Client: Which surface of the target does my nanobody cover? The target is a bacterial BspA family leucine-rich repeat surface protein.

Target sequence: MKHKPTNVFELKELVRNEKINLGDIDTSNVGSFGLLFQNSTRKDFSGIETWGTSNVTYMVGTFSGAKHFNQDISSWDVSNVFEMSNMFLDADSFNQVVKWLGCS

Starting nanobody: QVQLVESGGGLVQAGGSLRLSCVVSGSASFFDDAGWYRQAPGKQRELVAAIEGGGSISYVDSVKGRFTISKDNAKKTVYLQMNSLKPEDTADYFCNLLYFDGDSGWVWGQGTQVTVSS

The two are predicted to dock like this:
């Protein structure tokens, strides 16, 4: 892992750089994914499925308006997430069955 | 519309203290993640302190033990308590936060200037 952000502010700066491979980011120390990819123009989300999410407590609007997002994130540990509202709002390409969406 | 207003900046001598405030106005009833950034003349903007919705707090090494971020949800306010100020802390300080109010987004304040003289 080439990057290890310690909060959502550092993480959002990294993900806005579309040249950074998402699989190179160690998210284990990040506690929030709020609006992380809001209105993102990123087309390649490969590697995001490998993110450590067990410390994340907040995922509101994470992919809201991310028009090209369609990665399978069923592997994410969302057991500590207490808010997921609008996570895929206006994510026009999203077409995955995500088993944990029923566990809120 | 959500608006942020920073205040509390000013001129202070080295060793002194300031308390910055960032007040969220408008219809916002909920914000989870908040951060303070600073930008000194000729330098890039840097994150100074962050508080995440789950309560996790982080600081850049240069301010650890001197600065404290906190929030008061009832007052819709984020604070940065700055103690033991140094001339190198001189910068414009900006609040950035995640809000949720039927519509959601990242919003920036206009900034407040902190000047620390020797």
């Amino acid at each position: 892992m080439k990057h290890k952000p310690t909060n959502v502010f550092e993480l959002k700066e990294l993900v806005r750089n579309e040249k950074i491979n998402l699989g190179d980011i160690d998210t284990s120390n990040v506690g929030s994914f709020g609006l992380l990819f809001q209105n993102s123009t990123r087309k390649d989300f490969s590697g995001i499925e490998t993110w450590g999410t067990s410390n994340v407590t907040y995922m509101v609007g994470t992919f809201s308006g991310a028009k090209h997002f369609n990665q399978d994130i069923s592997s994410w540990d969302v057991s500590n997430v207490f808010e997921m509202s609008n996570m895929f709002l206006d994510a026009d390409s999203f077409n995955q069955v995500v088993k944990w969406l029923g566990c809120s | 519309q959500v608006q942020l207003v920073e205040s509390g900046g000013g001129l202070v001598q080295a060793g002194g203290s300031l308390r910055l405030s960032c007040v969220v106005s408008g219809s916002a009833s909920f914000f989870d993640d908040a951060g303070w950034y600073r930008q000194a003349p000729g330098k890039q903007r840097e994150l100074v302190a962050a508080i995440e919705g789950g309560g996790s707090i982080s600081y850049v090494d240069s301010v650890k033990g001197r600065f404290t971020i906190s929030k008061d949800n009832a007052k819709k306010t984020v604070y940065l308590q700055m103690n033991s100020l140094k001339p190198e802390d001189t910068a414009d300080y900006f609040c950035n936060l995640l809000y949720f109010d039927g519509d959601s987004g990242w919003v920036w304040g206009q900034g407040t200037q902190v000047t620390v003289s020797s």

Consultant: It covers a helix bearing the target's Val8, Phe9 and Lys12, and nearby loops bearing Asn7, Ser32, Leu35 and Tyr58. Numbering runs sequentially along each chain, without an antibody scheme. Every structure and every effect on binding here comes from computation, not experiment.

Client: The first trial mutates the nanobody's tryptophan 106 to methionine. This CDR3 ring lies against the target's Val8, Phe9, Lys12 and Leu35. Is the variant worth synthesizing for tighter binding?

Consultant: Probably not; predicted binding looks unchanged. Methionine keeps no steady contact, but the binder's Leu98 and Phe100 pick up the target's Val8, Phe9 and Leu35, perhaps compensating. The parent sequence, meaning the best so far, stays.

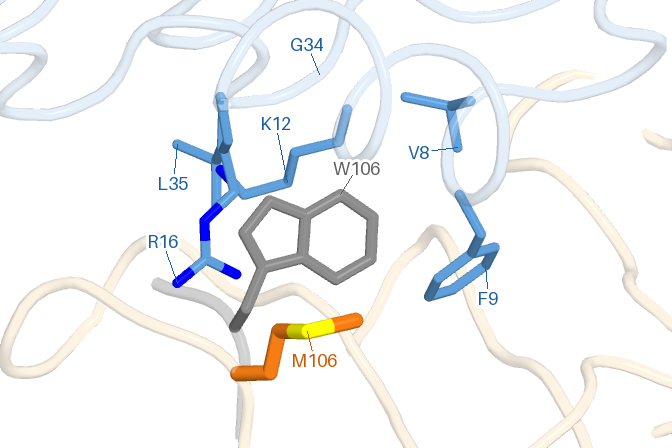
Tryptophan 106 to methionine near the target's Val8, Phe9, Lys12 and Leu35, with the old side chain gray, the new orange and target residues blue. Dashes in these pictures mark polar contacts in a single prediction; a bond that most other predictions lack is treated as absent in the text.

Client: Gly35 in CDR1 just grazes the target's Phe9. Does glycine 35 to valine damage the interface?

Consultant: Yes, predicted binding suffers. Valine reaches Phe9, but the binder's Tyr37 and Asn96 lose it, suggesting that the branched side chain crowds the ring's pocket.

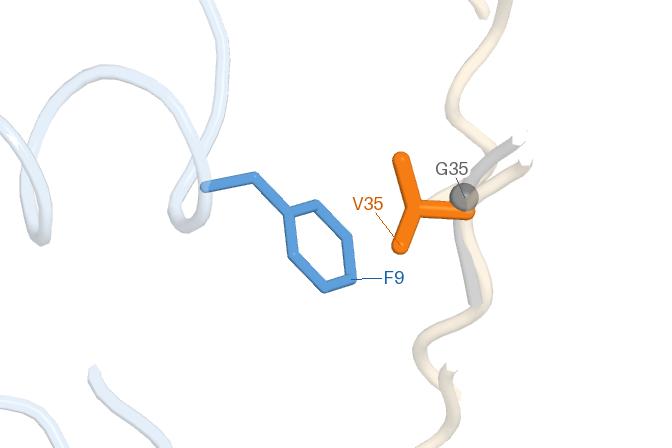
Glycine 35 to valine beside the target's Phe9.

Client: Ser58 in CDR2 hydrogen-bonds to the target's Asn7. Is the binder improved by serine 58 to alanine?

Consultant: It appears not; modelled binding worsens. Alanine only brushes the target's Thr6 and Asn7, and losing the hydroxyl's hydrogen bond is the likely cost.

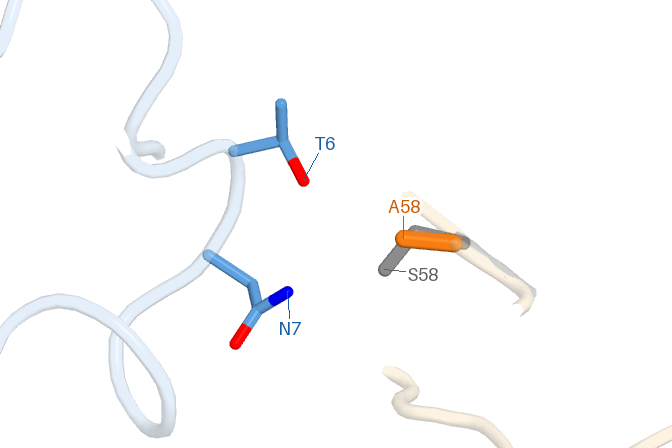
Serine 58 to alanine near the target's Thr6 and Asn7.

Client: Phe30 in CDR1 rests against the target's Tyr58. Is phenylalanine 30 to isoleucine harmful or helpful?

Consultant: Neither; the prediction is roughly neutral. Isoleucine has no lasting target contact, so the aromatic pairing seems to contribute little.

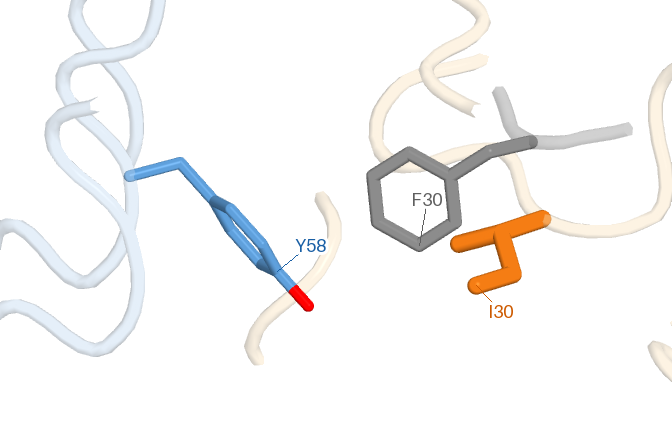
Phenylalanine 30 to isoleucine near the target's Tyr58.

Client: Leu98 in CDR3 sits against the target's Gly34 and Leu35. What's leucine 98 to glycine likely to do to binding?

Consultant: Enhance it, by prediction, and this becomes the parent sequence. Glycine makes only slight contacts, but the pose shifts: the binder's Asp33, Tyr99 and Phe100 reach the target's Tyr58, Leu35 and Arg16, respectively, while some other contacts lapse. Removing bulk may let the nanobody settle more favorably.

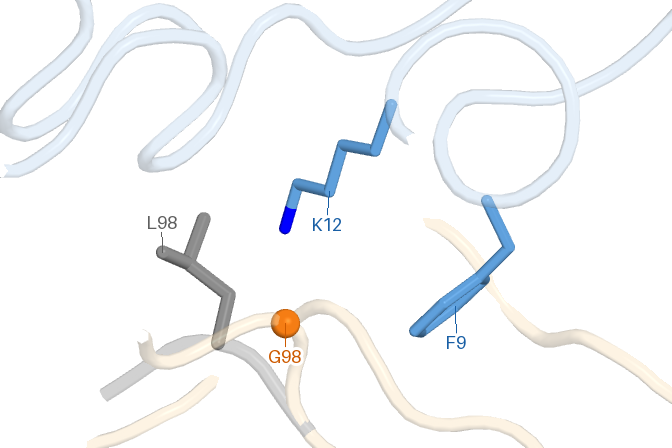
Leucine 98 to glycine near the target's Phe9 and Lys12, with the old binder laid onto the new pose.

Client: Asp32 in CDR1 leans on the target's Tyr58 and hydrogen-bonds to it. Is aspartate 32 to glycine worth making?

Consultant: Yes, likely worth it: predicted binding improves, and the mutation joins the parent sequence. Glycine hardly reaches Tyr58, and the binder's Tyr99 and Phe100 lose contacts. However, its Glu52 bonds to the target's Ser32 backbone, and its Asn96 engages the target's Phe9 and Lys12. A more flexible loop may help these contacts form.

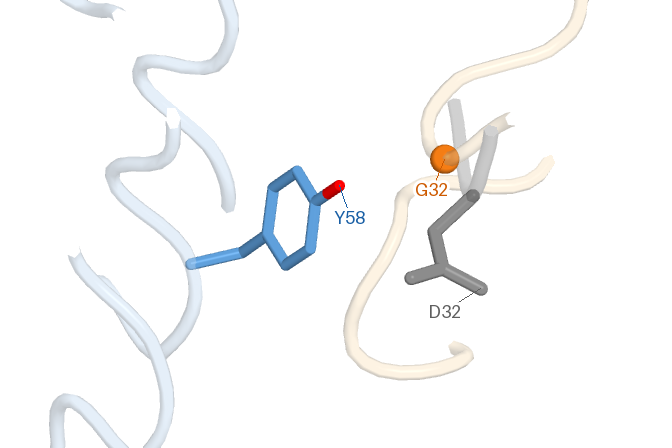
Aspartate 32 to glycine beside the target's Tyr58.

Client: Ser104 in CDR3 makes a backbone hydrogen bond to the target's Gln38. Does serine 104 to alanine hurt the interface?

Consultant: No, predicted binding holds, without a gain. Alanine keeps that bond, which needs no side-chain hydroxyl.

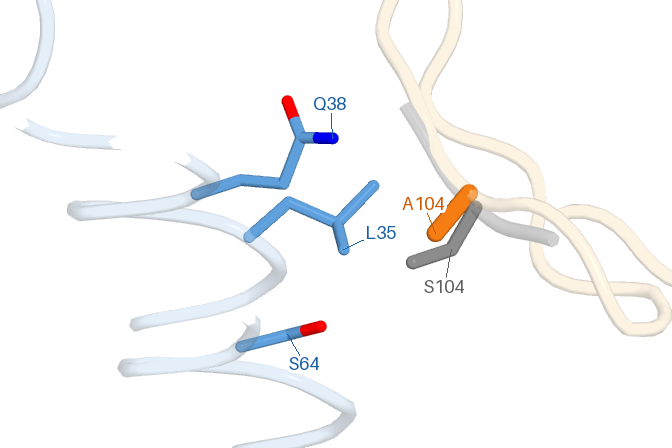
Serine 104 to alanine near the target's Leu35, Gln38 and Ser64.

Client: Asp33 in CDR1 contacts the target's Val8, Phe9 and Tyr58 and hydrogen-bonds to its Ser32. Is aspartate 33 to alanine an improvement?

Consultant: It appears not; predicted binding worsens sharply. Alanine retains only Phe9, and the binder's Ala50 loses the target's Asn7. The carboxylate probably anchors this region through Ser32.

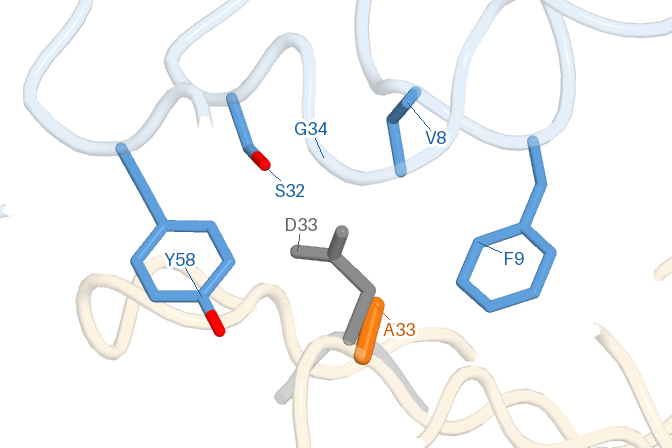
Aspartate 33 to alanine near the target's Val8, Phe9, Ser32 and Tyr58.

Client: At that same aspartate, with its bond to the target's Ser32, is aspartate 33 to serine harmful or helpful?

Consultant: Very harmful in the model. Serine also keeps only Phe9. Polarity alone seems insufficient without aspartate's reach or charge.

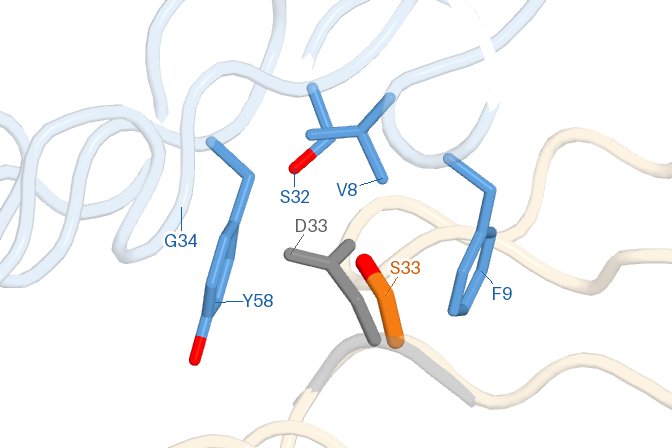
Aspartate 33 to serine near the target's Val8, Phe9, Ser32 and Tyr58.

Client: Gly53 in CDR2 skims the target's Tyr58 and Phe82. What should I expect from glycine 53 to alanine?

Consultant: Stronger predicted binding, so the parent sequence takes this mutation too. The methyl group nestles against Tyr58, plausibly filling a small hydrophobic gap, although the binder's Glu52 loses its bond to the target's Ser32 backbone.

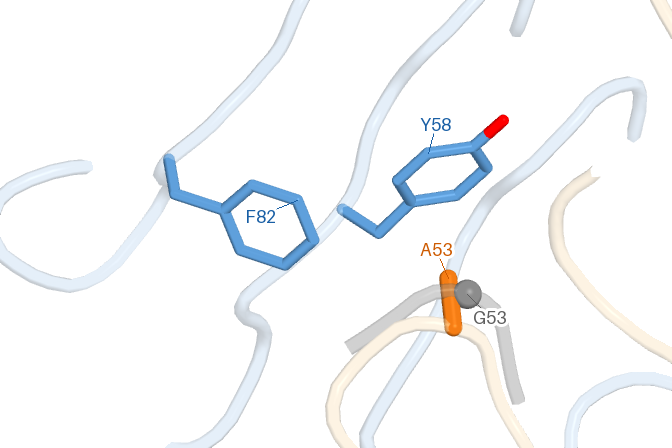
Glycine 53 to alanine near the target's Tyr58 and Phe82.

Client: Gly98 now only brushes the target's Leu35. Is glycine 98 to serine worth synthesizing?

Consultant: Probably not; computed binding is about the same. Serine touches Leu35 just as lightly, suggesting that smallness matters here more than glycine itself.

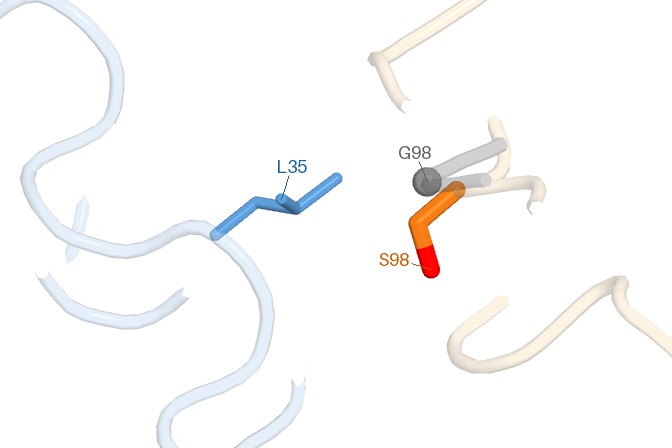
Glycine 98 to serine beside the target's Leu35.

Client: In the current parent sequence, Phe30 scarcely meets the target's Tyr58. Does phenylalanine 30 to serine damage the interface?

Consultant: No, binding is expected to hold level. Like isoleucine, serine makes no persistent contact, so this position appears peripheral.

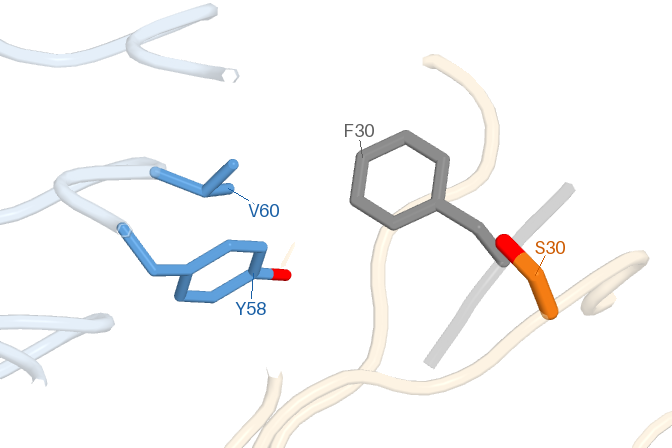
Phenylalanine 30 to serine near the target's Tyr58 and Val60.

Client: Gly54 in CDR2 lightly touches the target's Thr57 and Phe82. Is the binder improved by glycine 54 to valine?

Consultant: It appears not; predicted binding worsens. Valine gains packing against Thr57, so the contacts don't explain the decline. The loop may need glycine's backbone freedom.

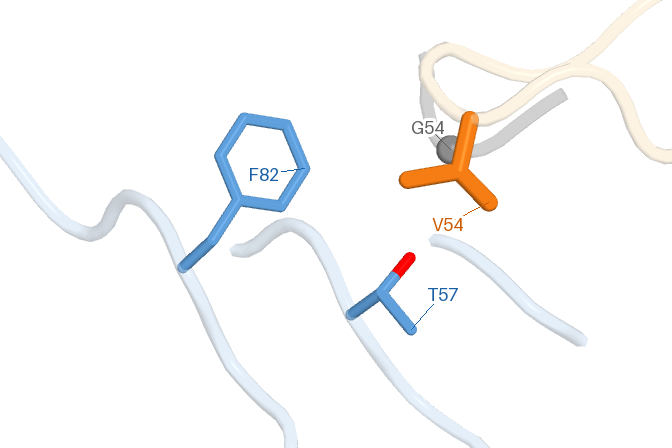
Glycine 54 to valine near the target's Thr57 and Phe82.

Client: Ser104 still has its backbone bond to the target's Gln38. Is serine 104 to asparagine harmful or helpful?

Consultant: Neither, according to the prediction. Asparagine has no stable target contact, so even that bond seems dispensable.

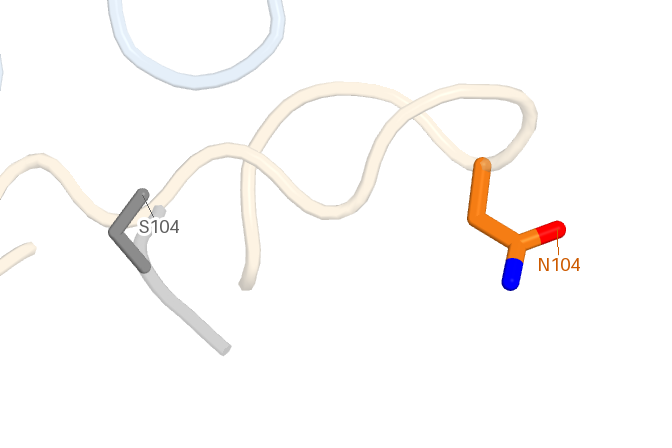
Serine 104 to asparagine, with the old binder laid onto the new pose and no target residue close enough to draw.

Client: Ala34 in CDR1 grazes the target's Phe9. What's alanine 34 to glycine likely to do?

Consultant: Likely nothing to predicted binding. Glycine grazes Phe9 too, and the binder's Trp106 gains the target's Val8. The methyl group seems to matter little.

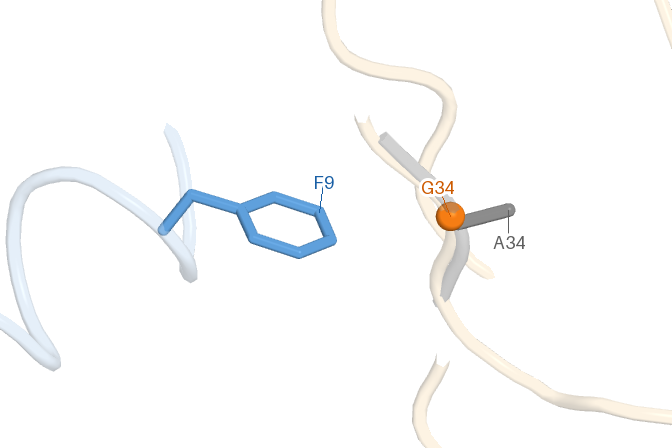
Alanine 34 to glycine beside the target's Phe9.

Client: Asp33 still touches the target's Val8, Phe9 and Tyr58 and bonds to its Ser32. Is aspartate 33 to phenylalanine worth making?

Consultant: No, it is predicted to bind far worse. No reliable pose emerges, so new contacts cannot be described. The ring cannot replace the hydrogen bond and may be too bulky.

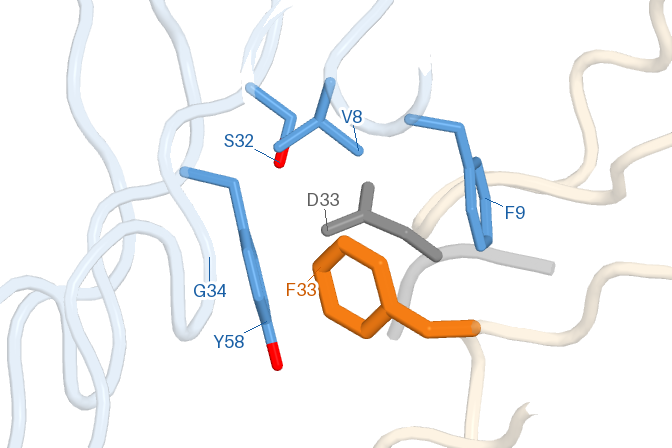
Aspartate 33 to phenylalanine near the target's Val8, Phe9, Ser32 and Tyr58.

Client: Which design comes out best?

Consultant: The one combining leucine 98 to glycine, aspartate 32 to glycine and glycine 53 to alanine. Its predicted binding is far better than the starting design's, with a confidently modelled interface.

Final nanobody: QVQLVESGGGLVQAGGSLRLSCVVSGSASFFGDAGWYRQAPGKQRELVAAIEAGGSISYVDSVKGRFTISKDNAKKTVYLQMNSLKPEDTADYFCNLGYFDGDSGWVWGQGTQVTVSS

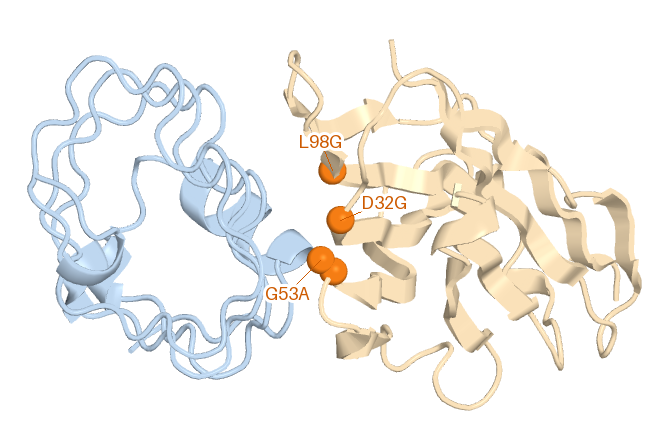
The final complex, with the target pale blue, the binder pale orange and side chains that differ from the start as orange spheres.

Client: So what does this target want from a binder?

Consultant: The predictions favor two polar anchors on the binder: Asp33, bonding to the target's Ser32, and Ser58, bonding to its Asn7. The target's Phe9 is enclosed by the binder's Tyr37, Leu47, Ala50, Asn96 and Trp106, while the binder's Glu52 bonds to target backbone. Of those, only Trp106 is varied, and methionine is tolerated in the starting design.

Elsewhere on the binder, they favor small residues: glycine at 32, glycine or serine at 98, and alanine at 53 against the target's Tyr58. Positions 30, 34 and 104 tolerate the substitutions tried. Avoid replacing Asp33, removing the hydroxyl at 58, or putting valine in place of Gly35 or Gly54.